The target is a reactive intermediate/imine deaminase from Actinomycetes: MSFTTITTRSAPSPAGAYSQGRRIGPFLQICGQIATDPATGAPLEADAAGQTRRVLEQLEAILGADGAGWDDVLMVRVYLASDDDFDAMDAAYRSVLAEPFPPRTTVTAGLAPGALIEVDALAVHT

The starting design is an 86-residue minibinder: DEALAAIDAFAASEDGRFDPERRAAVLRILGEEDQVEIFERYAALYRSDDEDDRFRAQRILILLRRVAFRRGNTALRDAIKTLLRQ

This is the structural model for those sequences.
């Protein structure tokens, strides 16, 4: 098996030494996404719900560039700047994804300035 | 006609604005329209080898895939999945 790099114009270009997504065999890993304002390239000035919706749009674009969708996602990791934002994040997340939901881990972590949320995902083509 | 124009306008936008209302409106329209007709339209654009047409088609096909999945339309979802992997 060999690796394939996944790229799309519909998600932010990498700001460092990483790929938007990488696949080997059926496994597609997507990098951590923070909400990026497409007009400025900077972190989106929005509340936790708005940043969550934007992050999930970015992830969906990378999934779709490889023919995957939320129904192929095996695992989601959510990183919050503050646990005060959990409910707003979870409500927005529920408005984007649909049942059955993939497993998810949510933790707090230090994020880039301006970022309230970061999300990555692992998908499996079936 | 008016529905199709809204979908085309969304597809053509550079995504230079975060506009969740516009995206939600497009998702609603995709749920109300003839999904097979929309698929055929944007699959043709995706296959055209024009980079901008491919990008525009991909944006709509991703949303249509979500609608197909939510509706249990596995045939359409799988057709979109196969196309987008090309």
């Amino acid at each position: 098996m060999s690796f394939t790099t996944i790229t799309t114009r519909s998600a932010p270009s990498p700001a460092g030494a990483y790929s938007q997504g990488r696949r080997i065999g059926p496994f597609l890993q997507i990098c951590g996404q923070i909400a990026t304002d497409p007009a400025t390239g900077a972190p989106l000035e929005a509340d936790a719900a708005g940043q969550t919706r934007r992050v999930l749009e970015q992830l969906e674009a990378i999934l779709g560039a490889d023919g995957a969708g939320w129904d192929d996602v095996l695992m989601v990791r959510v990183y919050l700047a503050s646990d005060d934002d959990f409910d707003a994040m979870d409500a927005a997340y529920r408005s984007v994804l649909a049942e059955p939901f993939p497993p998810r881990t949510t933790v707090t972590a230090g994020l880039a300035p301006g970022a309230l949320i970061e999300v990555d995902a692992l998908a499996v083509h079936t | 006609d008016e529905a199709l124009a809204a979908i085309d306008a969304f597809a053509a936008s550079e995504d230079g604005r975060f506009d969740p209302e516009r995206r939600a409106a497009v998702l609603r329209i995709l749920g109300e329209e003839d999904q097979v007709e929309i698929f055929e339209r944007y699959a043709a654009l995706y296959r055209s080898d024009d980079e901008d047409d491919r990008f525009r088609a991909q944006r709509i096909l991703i949303l249509l895939r979500r609608v197909a999945f939510r509706r249990g339309n596995t045939a359409l979802r799988d057709a979109i999945k196969t196309l987008l992997r090309q």

The site spans a target helix carrying E57, E60 and G64, the stretch from G67 to D72, and patches around R9 and V96. The binder meets it mainly with helices 4 and 5 and the loop containing its F18.

All structures and outcomes here are computed, so a change in binding is a prediction, not a measurement. Each candidate alters the reference, the best design so far. Changes are always in the binder, and target residues are labelled as such.

## Candidate 1

Q: F55 rests on target R9 and S10, I62 on target E60 and G64, and R85 on target G67 and H125. Are F55R, I62D and R85D together predicted to weaken or strengthen association?

A: Weaken it greatly. No reliable pose emerges. Each new charge may meet a like charge on the target, but their effects cannot be separated.

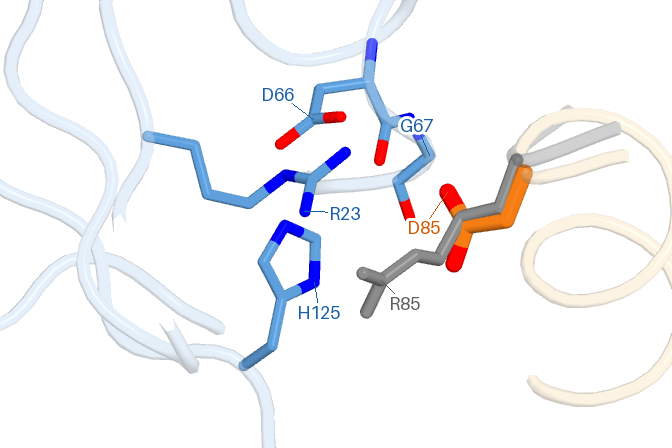
R85D near target R23, D66, G67 and H125, with the old side chain gray, the new one orange and target residues blue. Each close-up shows one of several predicted models, with close polar atoms joined by dashes; the text counts only contacts that most of the models share.

## Candidate 2

Q: I62E, R65L and R85N revisit positions 62 and 85 and replace R65, which forms salt bridges with target D71 and D72. Should I expect better or worse binding?

A: Much worse, and the modelled placement is uncertain. Adding an acid and removing two arginines plausibly suits this acidic surface poorly.

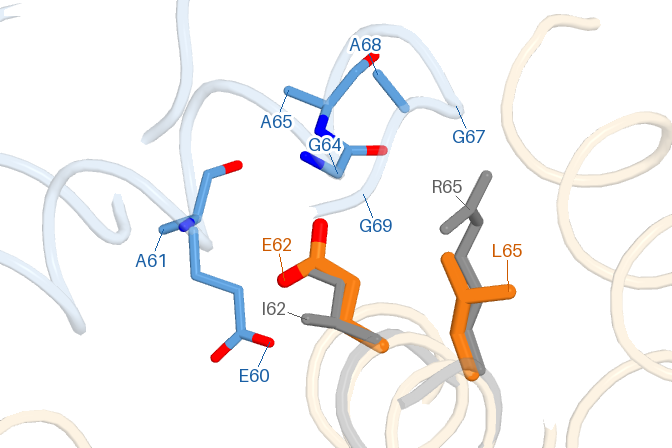
R65L and I62E near target E60, G64 and A68.

## Candidate 3

Q: F69 lies against target D71. What is the expected outcome of F69L?

A: Likely comparable to the reference, which stays. Leucine keeps that contact, suggesting that a smaller hydrophobic group suffices in this pose.

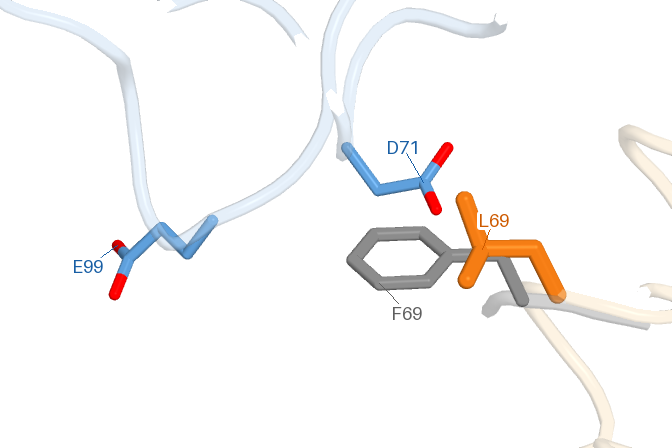
F69L beside target D71 and E99.

## Candidate 4

Q: F55W and I62Y enlarge the residues facing target R9 and E60, while R70F replaces a hydrogen bond donor to the target V96 backbone. Does predicted association weaken or strengthen?

A: It weakens, with no dependable pose. Crowding or the lost hydrogen bond could be responsible.

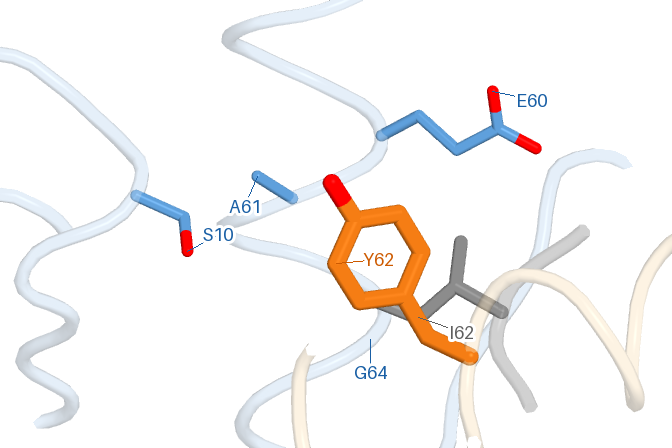
I62Y near target S10, E60, A61 and G64.

## Candidate 5

Q: F18 touches target L44, R53, R54 and E57, Q58 grazes target T8, G64 and A65, and R66 pairs with target E60. If I order F18Y, Q58K and R66Y together, is predicted binding better or worse?

A: About the same, so none is kept. Y18 hydrogen bonds to target E57, K58 makes little contact, and Y66 reaches target W70 and V96. These gains may offset losses such as the salt bridges from binder R66 and R23 to target E60 and E57, respectively.

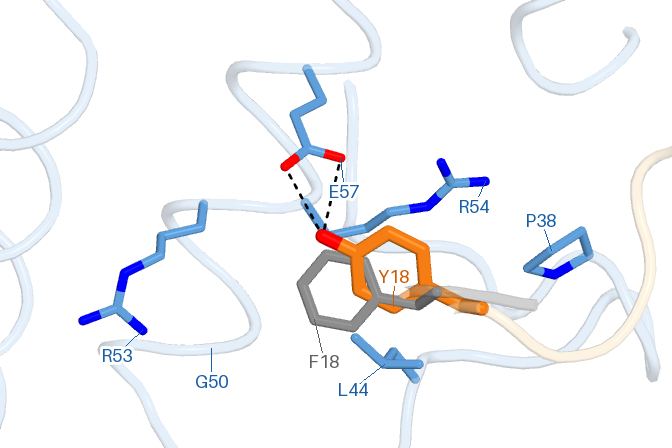
F18Y among target P38, L44, R53, R54 and E57.

## Candidate 6

Q: F18D, F55R and R85D alter the contacts around target L44, R9 and G67, respectively. What outcome is expected?

A: Likely severely impaired, with no trustworthy pose. Two aromatic contacts and a positive charge go at once, so the cause is unresolved.

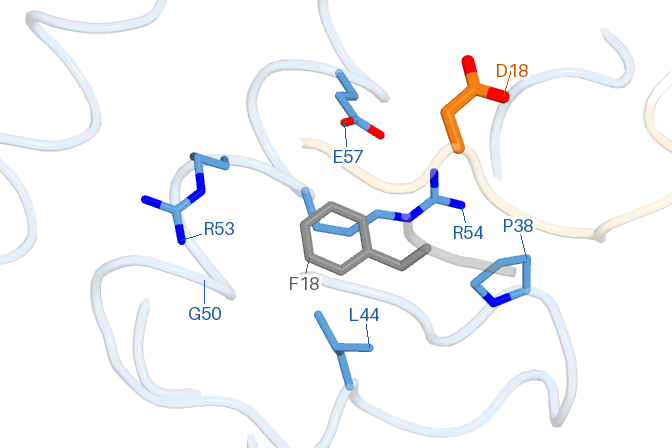
F18D near target L44, R53, R54 and E57.

## Candidate 7

Q: R85 touches target G67 and H125, close to the like charge of target R23. Does R85D alone weaken or strengthen the modelled association?

A: It weakens it sharply and leaves the pose uncertain. Repulsion from target D66 is a possible reason. This change alone could account for candidates 1 and 6, so they say little about their other changes.

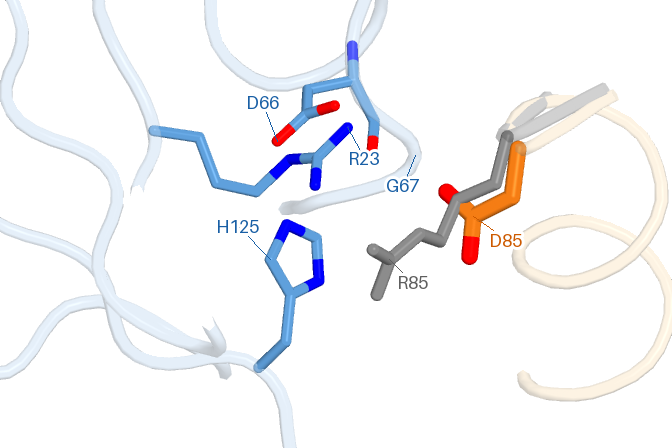
R85D near target R23, D66, G67 and H125.

## Candidate 8

Q: R85L replaces the same arginine beside target G67. Should I expect better or worse binding?

A: Neither, and the reference stands. Leucine settles against target D66 and G67. Position 85 apparently needs no positive charge, though it rejects aspartate.

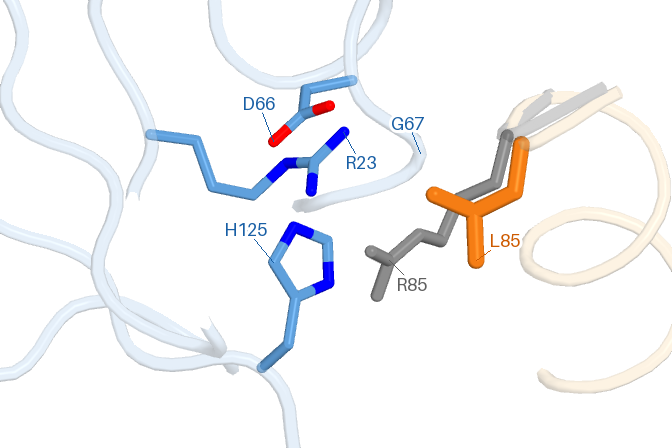
L85 from the R85L change, beside target D66 and G67.

## Candidate 9

Q: L63 skims target E60, R77 forms a salt bridge with target D71, and R85 touches target G67. What is expected of L63F, R77Y and R85H together?

A: Likely heavily impaired. Losing the salt bridge is one possible cause, but three changes and an unreliable pose leave that open.

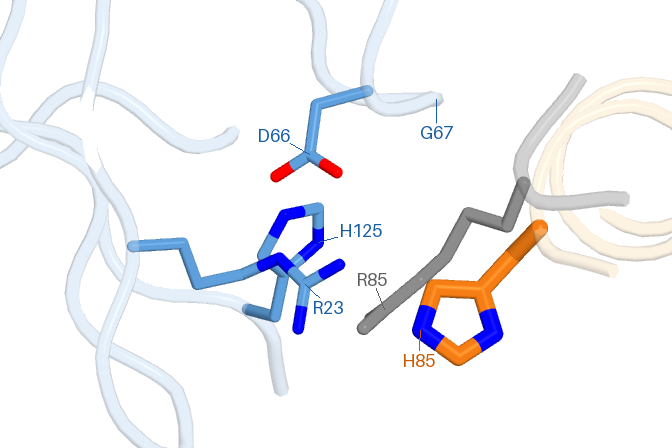
R85H near target R23, D66, G67 and H125.

## Candidate 10

Q: F55 lies on target R9 and S10. Is F55E predicted to weaken or strengthen association?

A: Strengthen it greatly, making this the new reference. Glutamate keeps contact with target R9 and adds a salt bridge, probably suiting that positive group better than a ring does. Binder R23 and Q58 also gain hydrogen bonds to the target backbone.

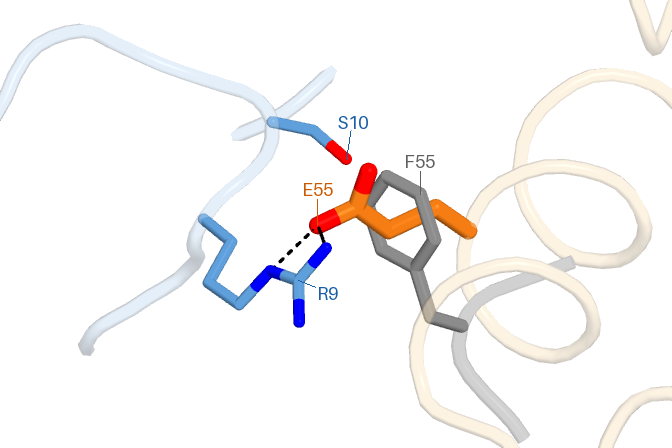
F55E beside target R9 and S10.

## Candidate 11

Q: R65 now hydrogen bonds to the target G67 backbone, touches target A68 and pairs with target D71 and D72. Would R65Y bind better or worse in the prediction?

A: About the same, so it is not adopted. The pose shifts, and tyrosine lies on target G69, hydrogen bonding to the backbone of target W70 and D71 and to the D71 side chain. These bonds seem to compensate for the salt bridges.

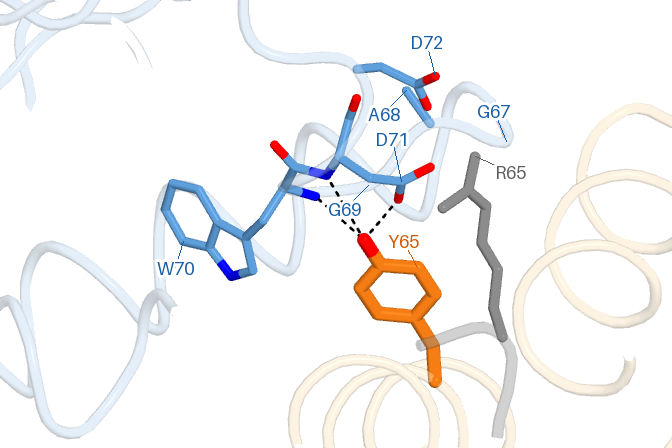
R65Y beside the target stretch from G67 to D72.

## Candidate 12

Q: R17 scarcely reaches target E57, Q58 hydrogen bonds to the target A61 backbone, and R65 pairs with target D71 and D72. What is expected of R17E, Q58F and R65Y together?

A: Likely improved, and all three join the reference. In a shifted pose, E17 hydrogen bonds to target S10, F58 covers target S10, A61, G64 and A65, and Y65 repeats its hydrogen bonds. Those small target residues plausibly leave room for a ring. Since R65Y alone makes little difference, the gain probably involves one or both other changes.

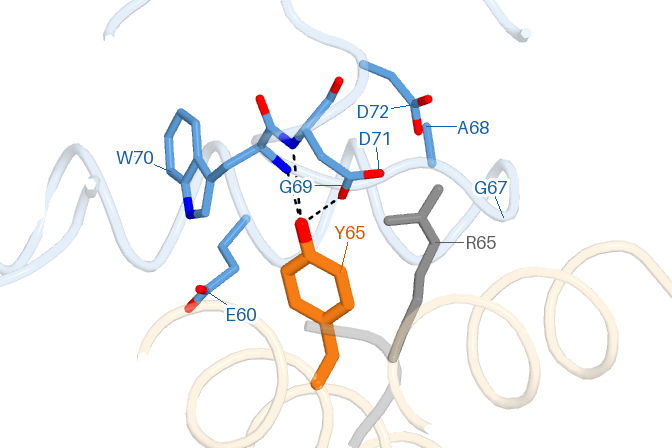
R65Y near target E60, G69, W70 and D71.

## Candidate 13

Q: Y65 sits on target G69 and hydrogen bonds to target W70 and D71. Does Y65D weaken or strengthen predicted association?

A: It weakens it markedly, and no convincing pose remains. Arginine and tyrosine both have reach and donate hydrogen bonds, whereas aspartate is short and probably repelled by target D71.

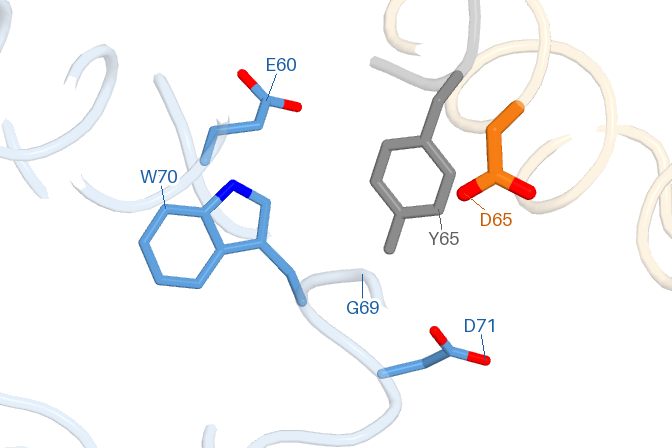
Y65D near target G69, W70 and D71.

## Candidate 14

Q: F69 now nestles against target W70, D71, L97 and A98. If I order F69R, should I expect better or worse binding?

A: Far worse. Arginine hydrogen bonds to the backbone of target A98 and P100, but no longer packs against target L97 and A98, and binder R23 loses its salt bridge to target E60. The patch seems to prefer hydrophobic cover.

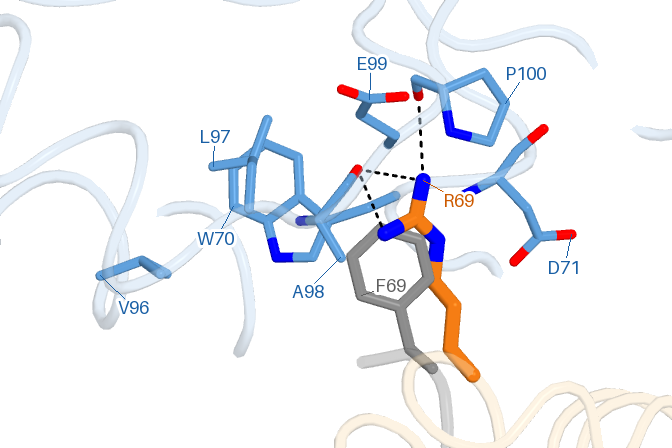
F69R among target W70, D71, L97, A98 and P100.

## Candidate 15

Q: F18 contacts target S10, P38 and R54, E55 now only brushes target R9, and F69 covers the patch by target W70. What outcome is expected for F18D, E55R and F69Q?

A: Likely greatly impaired. D18 hardly reaches target P38, R55 faces the like charge of target R9, and Q69 retains only target D71. Lost packing and repulsion may both contribute.

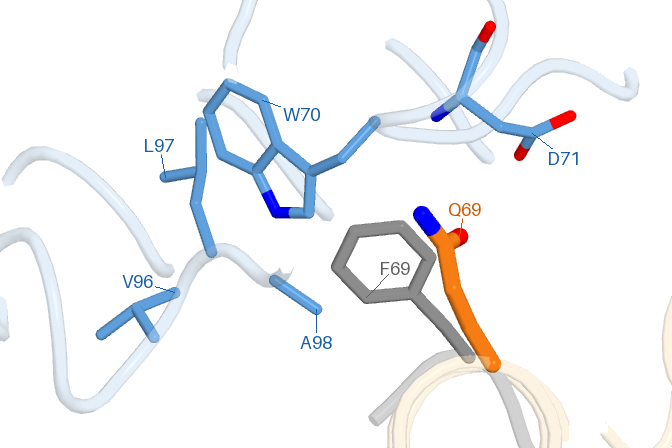
F69Q near target W70, D71, L97 and A98.

## Candidate 16

Q: F69K replaces just the ring against target W70, D71, L97 and A98. Does modelled association weaken or strengthen?

A: It weakens greatly, without a reliable pose. Together with arginine's result and the earlier tolerance of leucine, this suggests that hydrophobic character matters more here than a charge complementary to target D71.

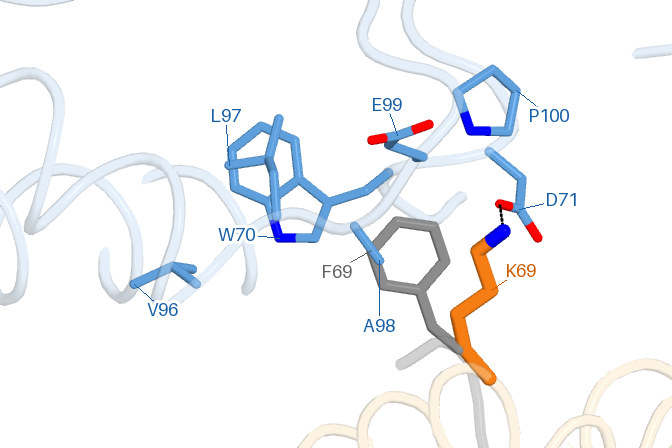
F69K near target W70, D71, L97 and A98.

## Candidate 17

Q: L84 rests on target G64. Should I expect L84E to bind better or worse?

A: Much worse, with the binder's placement in doubt. Glutamate may bring an unpaired charge against the target backbone, close to target D66.

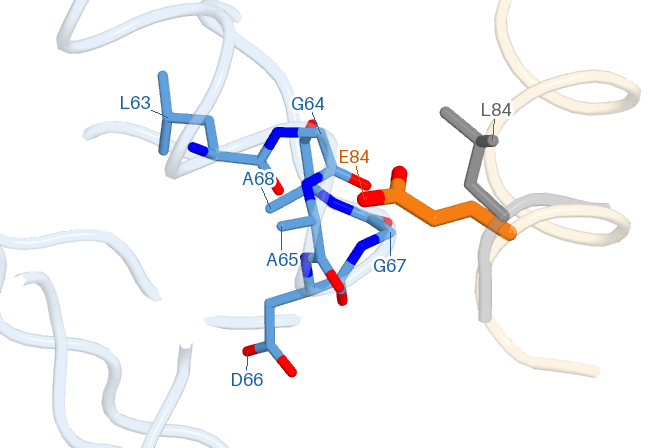
L84E near target G64, D66 and G67.

## Candidate 18

Q: R66 touches target V96 and E60, forming a salt bridge with the latter. What is the expected outcome of R66I?

A: Likely strongly impaired. Isoleucine still touches target E60 but loses the salt bridge and target V96. Tyrosine, tolerated within candidate 5, reaches that valine, so length and hydrogen bonding may matter as much as charge.

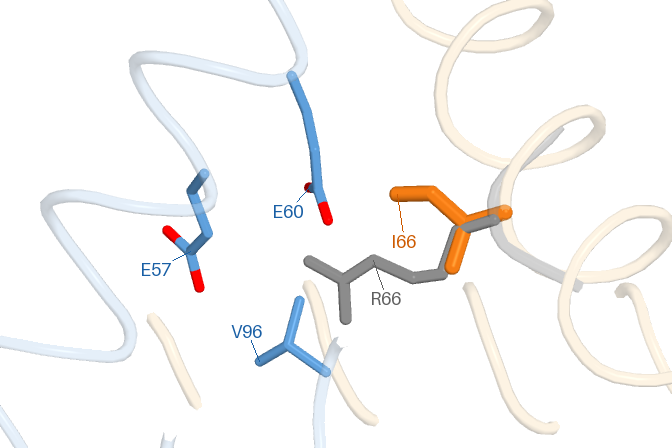
R66I near target E57, E60 and V96.

## Candidate 19

Q: R70 lies on target S95 and hydrogen bonds to the backbone of target R94, S95 and L97. Is R70I predicted to weaken or strengthen association?

A: Weaken it. Isoleucine makes only glancing contacts and cannot donate side-chain hydrogen bonds, which probably leaves the carbonyls at this helix end without a binder partner.

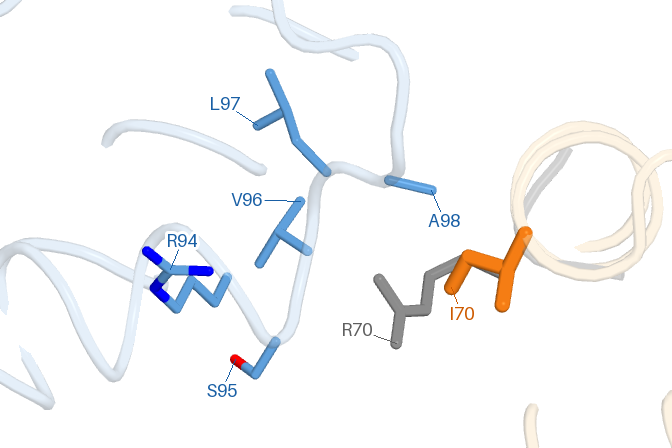
R70I beside the target stretch from R94 to A98.

## What the target wants

The best design is candidate 12, carrying R17E, F55E, Q58F and R65Y. It is predicted to bind far better than the start, with a confidently modelled interface.

Its sequence is: DEALAAIDAFAASEDGEFDPERRAAVLRILGEEDQVEIFERYAALYRSDDEDDRERAFRILILLYRVAFRRGNTALRDAIKTLLRQ

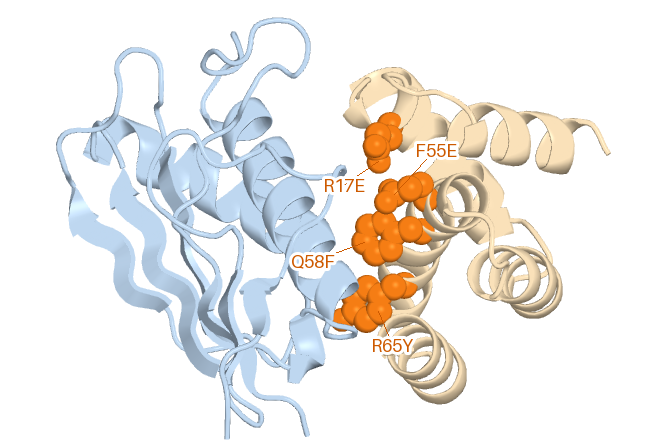
The final complex, with the target pale blue, the binder pale orange and the side chains that differ from the start as orange spheres.

The predictions favor long hydrogen bond donors along the target's acidic face and exposed backbone: tyrosine or arginine at binder position 65, and arginine at 66 and 70. Binder R23 pairs with target E57 and E60, and R77 and K81 with target D71, though none is tested alone.

They also favor hydrophobic residues at 69, against target W70, L97 and A98, and at 84, against target G64. Binder F58 on the small helix residues and E17 at target S10 belong to an improving combination, but their separate contributions are unknown, as are those of F18 and I62. Glutamate at 55, near target R9, gives the clearest single gain, although that contact fades in the final pose.

The changes to avoid, by these predictions, are aspartate at 65 or 85, glutamate at 84, positive charge at 69, and isoleucine in place of the arginine at 66 or 70.